The target was a metalloregulator of the ArsR/SmtB transcription factor family, from Gammaproteobacteria.

Target sequence: MLVDFFKCLSDETRLALITLIFQEEELCVCELVEALDIHQAKISRHLSLLRKHHILQDIKDKQWVFYRIHPELAPWAKAVIARVVKENQRNIDSAIRKLNQMGERPVRQQTCCK

Starting minibinder sequence: DAWFDQFLPVEDPGGFYRLGIRRVLRRLRRAARRGPRDPEYYRYLYRLLRYNLGMSEATIRRAFRFVLANA

The predicted pose of the binder on its target:
């Protein structure tokens, strides 16, 4: 749904989540919590909304759940996300720096998960 | 870097796949230049290209061969 898609993007936290996940290809909740310094309950609520509207897809791998941009997202929606992410880069510089300080994926996820 | 162009998909809405593929291939080149890495790291990059970025197995093998030979 076109309107629901733009409503999902109309939030600073959700834009940051989408941008980070797009840049890293996949991220788990703990990585997102550390990068954004936002309570896990709030991050989980936003991820659930994005998953419900098929913007993100959750993937289970061993003990971890990762989120990625939904592979079946319509071409127009992918184009919008690609453009938005380019404009949102400056806003996530601190979060990217925090992710890099945690190490590289996939090793980083081992130390992040409790 | 123009060398990425030979591995990019024909249809790429808004540059969505190009951005991701370039980032992963740069990671591969960086890893190759620093010397041999854990095979699991290369398998991880392969999985990103194959399953997140939709590259065919043949194209990924060609890209790996090219990057590793020219690192």

All structures and binding effects described here were predicted by computation, and none was measured.

## Variant 1: F16A and L48H

The predicted affinity conferred by F16A and L48H trailed far behind that of the starting design, which remained the incumbent. Binder Phe16 had rested against target Phe22, Ile69 and Lys78, and binder Leu48 against target Glu25 and Glu26. The variant could not be placed reliably on the target. Removing an aromatic ring from a largely nonpolar patch was a plausible cause, although histidine may also have contributed.

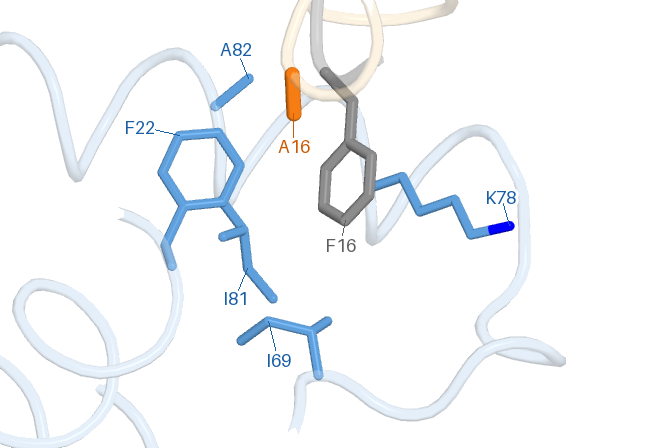
F16A overlaid on the incumbent's pose near target Phe22, Ile69 and Lys78, with the old side chain gray, the new one orange and target residues blue. Dashes in these pictures mark polar contacts in a single prediction; the discussion ignores those that don't recur across predictions.

## Variant 2: R23N and G54R

The model indicated that R23N with G54R strengthened the interface, and both changes were carried forward. Binder Arg23 had formed a salt bridge with target Glu25 and hydrogen bonds to the backbone of Phe22 and Gln23, whereas asparagine only grazed Phe22 and Gln23. Unlike the glycine it replaced, binder Arg54 hydrogen-bonded to the backbone of target Pro71, despite the nearby positive charge of Lys78.

Binder Arg27 and Tyr44 gained hydrogen bonds to the target's Glu24 backbone and Glu26, respectively, while the backbone of binder Tyr51 lost its bond to target Arg68. The gains apparently outweighed the losses, but neither change could be credited alone.

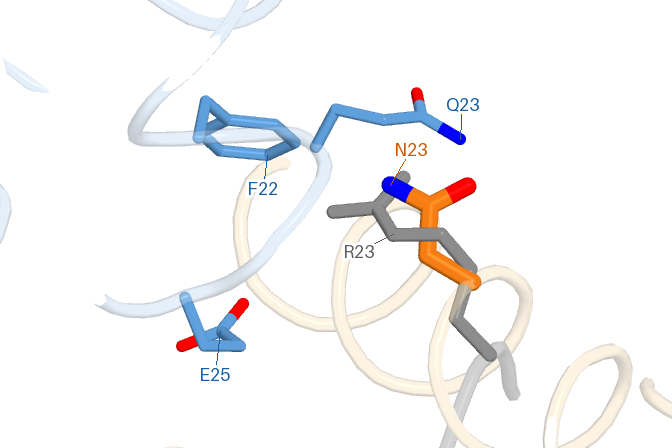
R23N beside target Phe22, Gln23 and Glu25.

## Variant 3: V10A

For the V10A variant, the computed affinity held roughly steady, and the change was not kept. Neither valine nor alanine at this binder loop position made lasting contact with the target, which probably explained the tolerance.

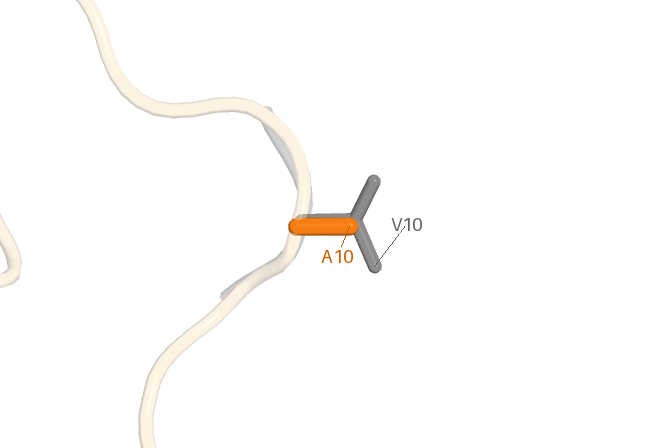
V10A, with no target residue close enough to be drawn.

## Variant 4: R34K and L48I

Following R34K and L48I, the binder was predicted to bind more weakly, so the incumbent stood. In the binder's first helix, lysine failed to keep the salt bridge from Arg34 to target Glu104. In the second, Ile48 lay against target Glu25 and Glu26 as leucine had. Either the lost bridge or isoleucine's branching near the backbone, which suits helices less well, could have been responsible.

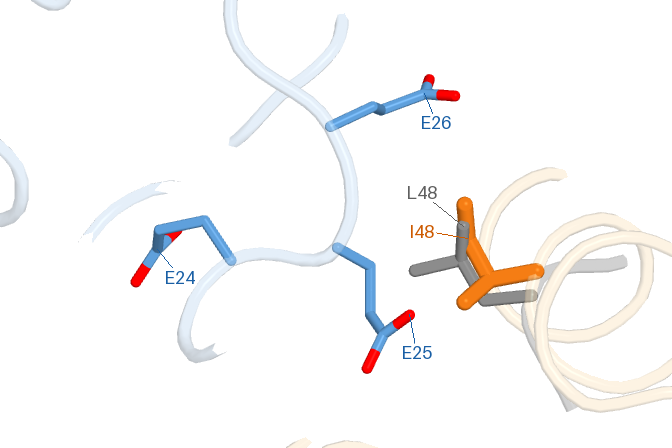
L48I beside target Glu24, Glu25 and Glu26.

## Variant 5: N23Q and N52K

Together, N23Q and N52K pushed predicted binding sharply downward and were discarded. Binder Asn23 had made only glancing contact, whereas Asn52, in the second helix, had hydrogen-bonded to target Arg68. No dependable complex emerged. Placing lysine beside that arginine may have introduced repulsion, but its effect was not separated from that of glutamine.

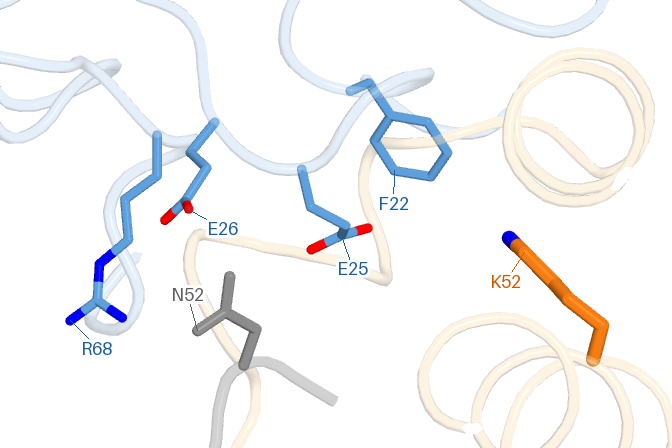
N52K overlaid on the incumbent's pose near target Glu25, Glu26 and Arg68.

## Variant 6: N52K and R54D

N52K with R54D appeared highly detrimental to modelled binding, and neither was retained. Binder Lys52 formed a salt bridge with target Glu26, but lay against the like-charged Arg68 without asparagine's hydrogen bond. Binder Asp54 lost the bond to the backbone of target Pro71, and binder Tyr44 no longer rested on target Glu26. The new salt bridge evidently did not compensate.

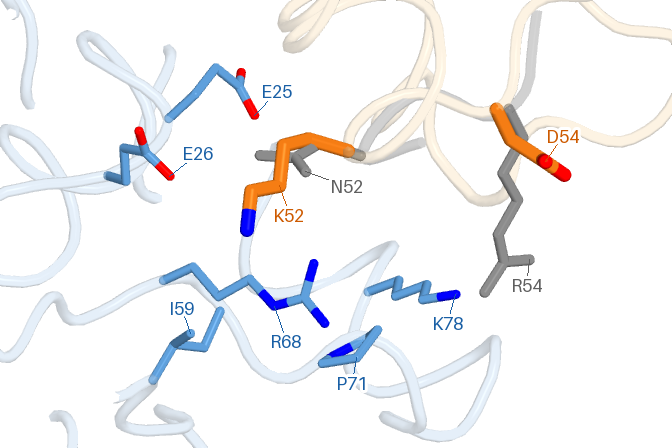
N52K and R54D with target Glu26, Arg68, Pro71 and Lys78.

## Variant 7: Y17Q and R34K

The affinity predicted for Y17Q with R34K fell far below that of the incumbent, which stayed in place. Binder Tyr17 had both leaned on and hydrogen-bonded to target Lys78, and binder Arg34 had paired with target Glu104. The variant's binding position was uncertain. Glutamine can form hydrogen bonds but offers no ring for a lysine chain to lie along, which may have contributed.

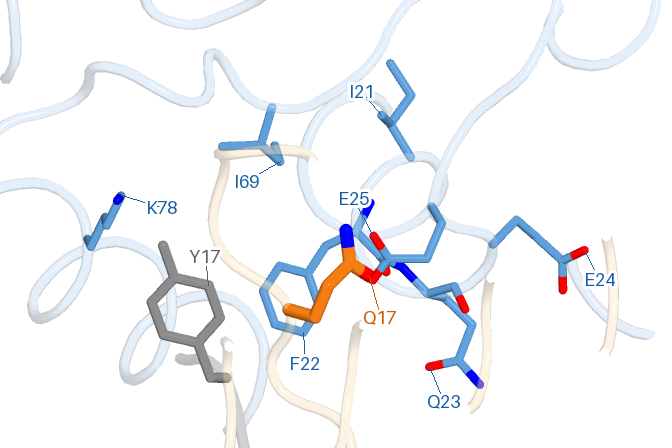
Y17Q overlaid on the incumbent's pose near target Phe22, Ile69 and Lys78.

## Variant 8: Y17D and N52R

According to the model, Y17D with N52R greatly weakened the interface, and the pair was dropped. Binder Asp17 did not engage target Lys78 despite its complementary charge. Binder Arg52 reached target Glu25 and Ile59, formed a salt bridge with Glu26 and bonded through its backbone to Arg68, but also brought positive charge close to that arginine. Binder Pro13 lost its packing against target Lys78 and Ala79, as did binder Tyr44 against target Pro106, suggesting a disturbance across the interface.

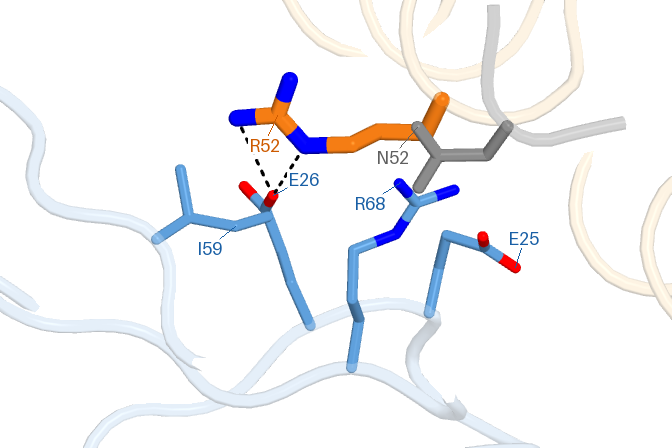
N52R among target Glu25, Glu26, Ile59 and Arg68.

## Variant 9: Y51E

With Y51E, the predicted affinity improved, and this variant became the incumbent. Tyr51, in the binder's second helix, had no stable target contact in the previous incumbent, and glutamate only brushed target Arg68. Nearby, however, binder Arg47 gained a salt bridge with target Glu26, and binder Asn52 a hydrogen bond to target Glu25. The benefit may have come from these neighbors and from a favorable charge near the target's arginine.

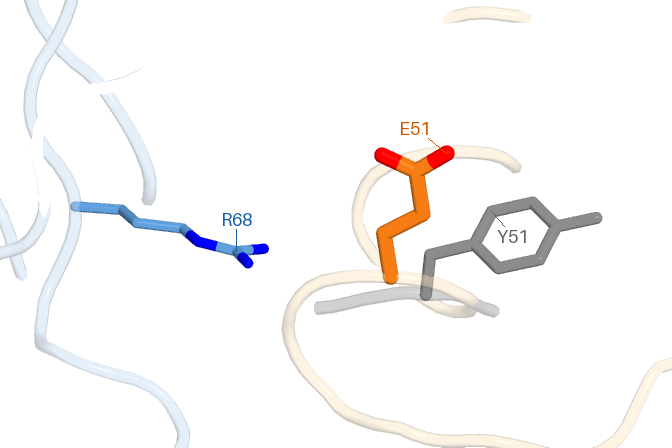
Y51E beside target Arg68.

## Variant 10: R27Y and E51K

After R27Y and E51K, the binder was expected to bind far more weakly, and the incumbent was unchanged. Binder Tyr27 hydrogen-bonded to target Gln23 and Glu24, replacing arginine's bond to the Glu24 backbone. Binder Lys51 remained at the fringe of target Arg68. Although binder Glu40 gained contact with target Pro106, binder Tyr44 lost it, and hydrogen bonds from binder Tyr41 to target Glu104 and binder Asn52 to target Glu25 disappeared. Poorer charge matching at both changed positions was a possible explanation.

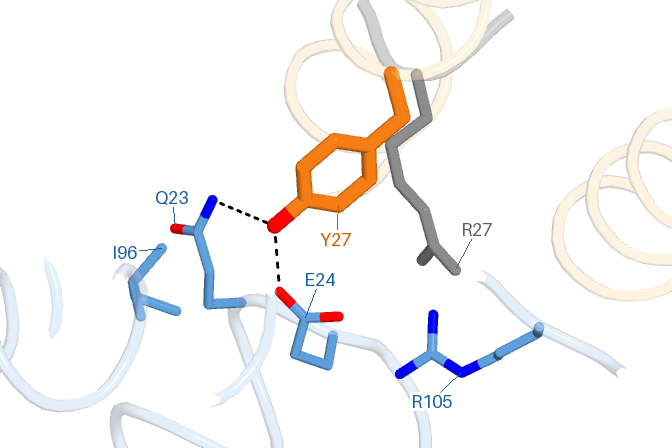
R27Y near target Gln23, Glu24 and Arg105.

## Variant 11: N23Y and R27H

N23Y and R27H drove computed binding steeply downward and were not adopted. Binder Asn23 had sat lightly against target Phe22 and Gln23, while binder Arg27 had bonded to the backbone of target Glu24. Tyrosine may have been too bulky or histidine too short, but without a trustworthy model of the complex both ideas remained conjecture.

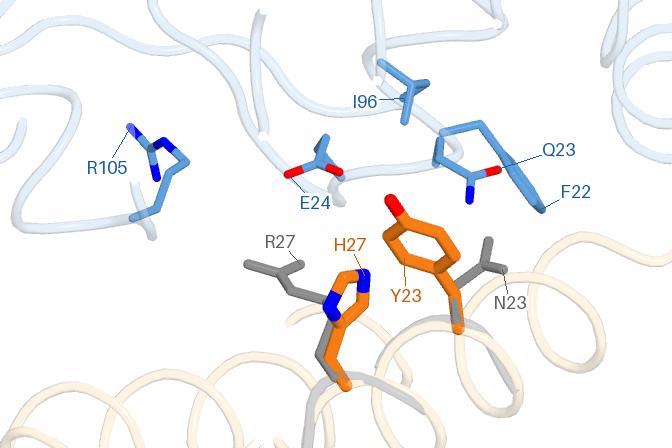
N23Y and R27H overlaid on the incumbent's pose near target Phe22, Gln23 and Glu24.

## Variant 12: N52Q

N52Q appeared severely harmful to predicted binding, so asparagine was retained. Binder Asn52 had hydrogen-bonded to the backbone and side chain of target Glu25, as well as to Arg68. Glutamine kept a bond to target Arg68 but exchanged Glu25 for Glu26. Because this lone change preserved the amide and added only a methylene group, the position seemed to require precise reach as well as polarity.

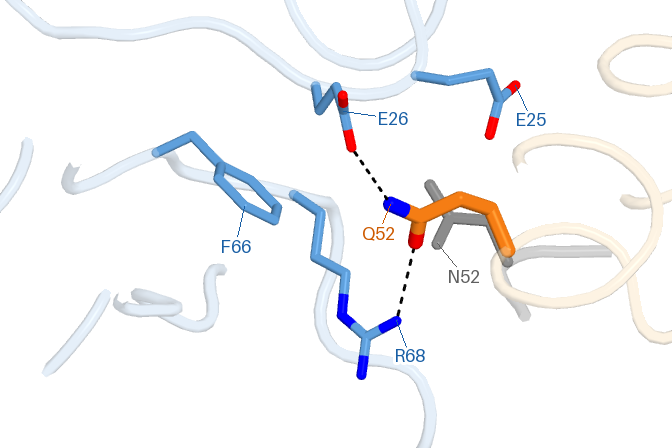
N52Q among target Glu25, Glu26, Phe66 and Arg68.

## Variant 13: P13D and R27Q

In the model, P13D with R27Q weakened the interface drastically, and both were set aside. Pro13, in a binder loop, had nestled against target helix residues Pro75, Lys78 and Ala79, and binder Arg27 had reached the backbone of target Glu24. No reliable bound arrangement was found. Aspartate may have suited the largely nonpolar contact poorly, and glutamine lacked arginine's length and charge.

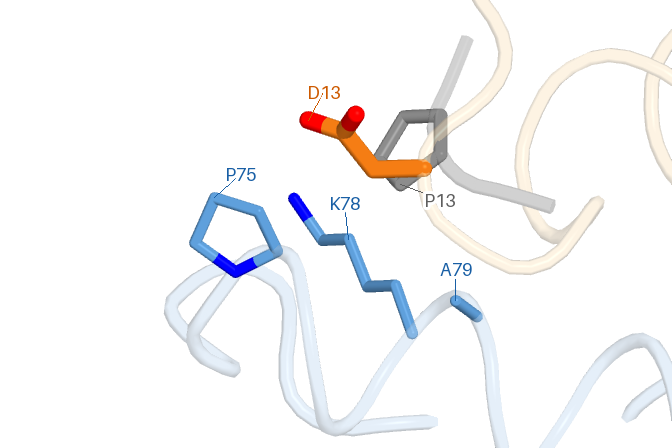
P13D overlaid on the incumbent's pose near target Pro75, Lys78 and Ala79.

## Variant 14: P13E and N23R

For the variant carrying P13E and N23R, the modelled affinity declined, leaving the incumbent in place. Binder Glu13 kept contact with target Pro75 and Lys78 but not Ala79. The restored binder Arg23 lay against target Phe22 and Gln23 and bonded to the latter's backbone, without recovering its salt bridge to Glu25. Binder Arg37 gained a bridge to target Glu104, but binder Arg27 and Asn52 lost hydrogen bonds to target Glu24 and Glu25, respectively. Either change could have caused the decline.

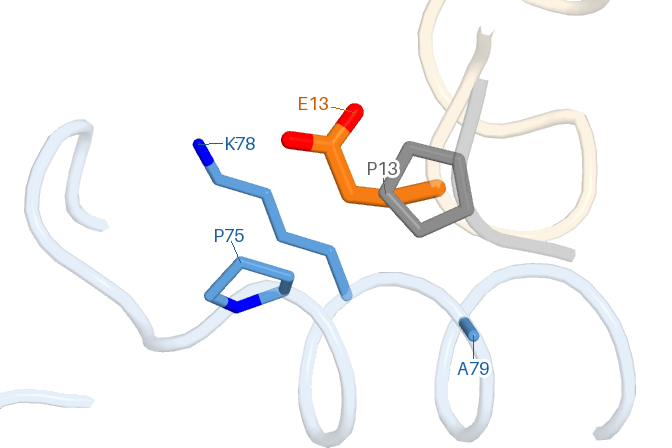
P13E beside target Pro75, Lys78 and Ala79.

## Variant 15: R34K

Following R34K alone, the binder was predicted to bind about as strongly as before, and the incumbent kept arginine. The salt bridge to target Glu104 was lost, so it appeared dispensable. This pointed to L48I and Y17Q as the likelier causes of the declines in variants 4 and 7, although those variants lacked Y51E.

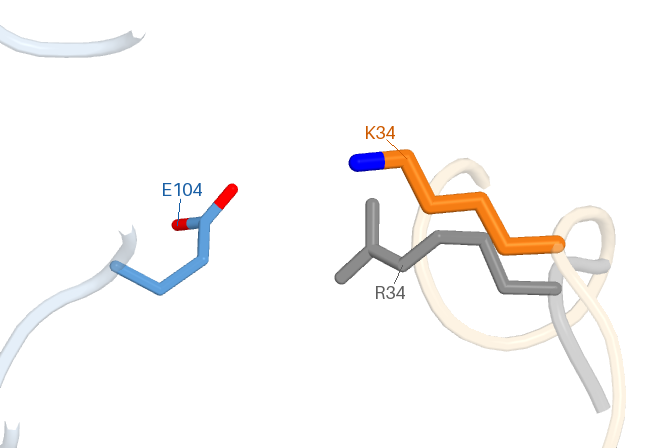
R34K near target Glu104.

## Variant 16: G20I and N52M

In combination, G20I and N52M sent expected binding far lower, and neither was kept. Binder Gly20, in the first helix, had just touched target Phe22 and Glu25, where isoleucine may have lacked room. Methionine could not be expected to reproduce the hydrogen bonds from binder Asn52 to target Glu25 and Arg68. The variant had no well-defined placement with which to check either explanation.

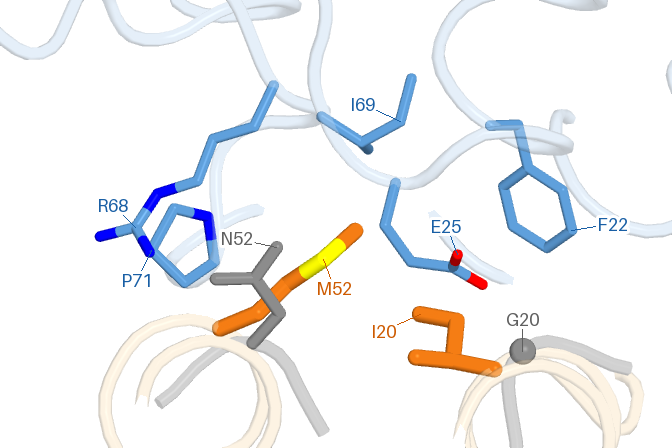
N52M and G20I overlaid on the incumbent's pose near target Phe22, Glu25 and Arg68.

## Variant 17: W3E and Y46F

W3E with Y46F appeared beneficial to predicted binding, and both changes were adopted. Binder position 3 lay in a loop and position 46 in the second helix. Neither made persistent contact with the target before or after, so the contacts did not explain the gain.

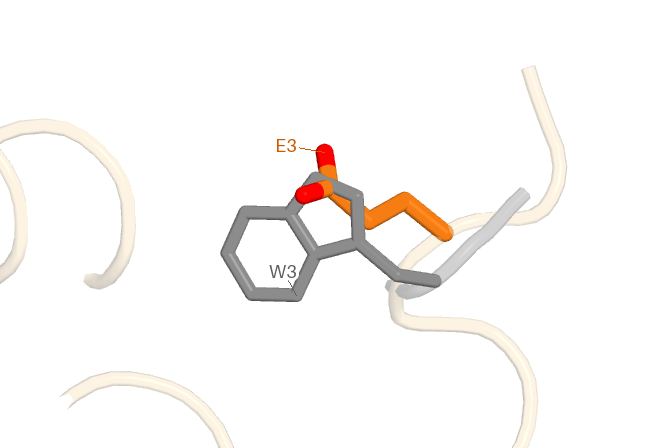
W3E, with no target residue near enough to be shown.

## Best design and predicted preferences

Variant 17 was the best design overall. It carried W3E, R23N, Y46F, Y51E and G54R, and its predicted binding was far better than that of the starting design.

Final sequence: DAEFDQFLPVEDPGGFYRLGIRNVLRRLRRAARRGPRDPEYYRYLFRLLRENLRMSEATIRRAFRFVLANA

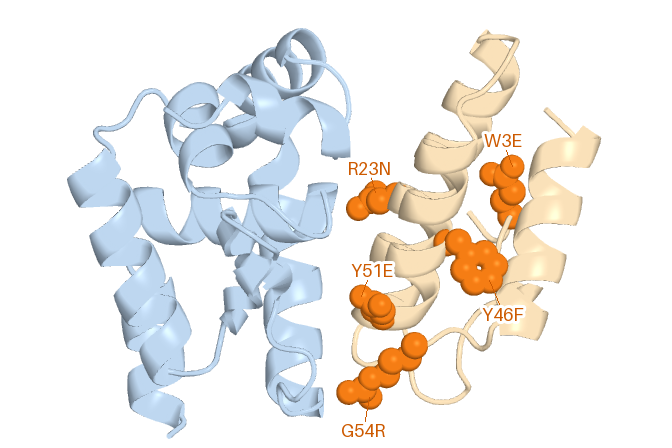
The final complex, with the target pale blue, the binder pale orange and side chains that differ from the start shown as orange spheres.

The predictions favored nonpolar and aromatic side chains around target Phe22 and the helix bearing Lys78. Binder Pro13, Phe16 and Leu19 supplied this packing, while binder Tyr17 hydrogen-bonded to target Lys78. Variants with acidic residues at binder position 13, alanine at 16, or glutamine or aspartate at 17 fared worse, though each carried a second change.

Around target Glu24 to Glu26 and Arg68, the predictions favored closely fitted polar groups. The clearest evidence supported the short, neutral amide of binder Asn52 and a glutamate at binder position 51. With less direct support, the preferred binder also had Arg27 and Arg54 reaching the target backbone, Leu48 and Leu53 against the target's acidic loop, and Tyr44 spanning target Glu26, Arg105 and Pro106. The predictions argued against lengthening binder residue 52 and, more tentatively, against bulk at binder position 20, isoleucine at 48 and positive charge beside target Arg68.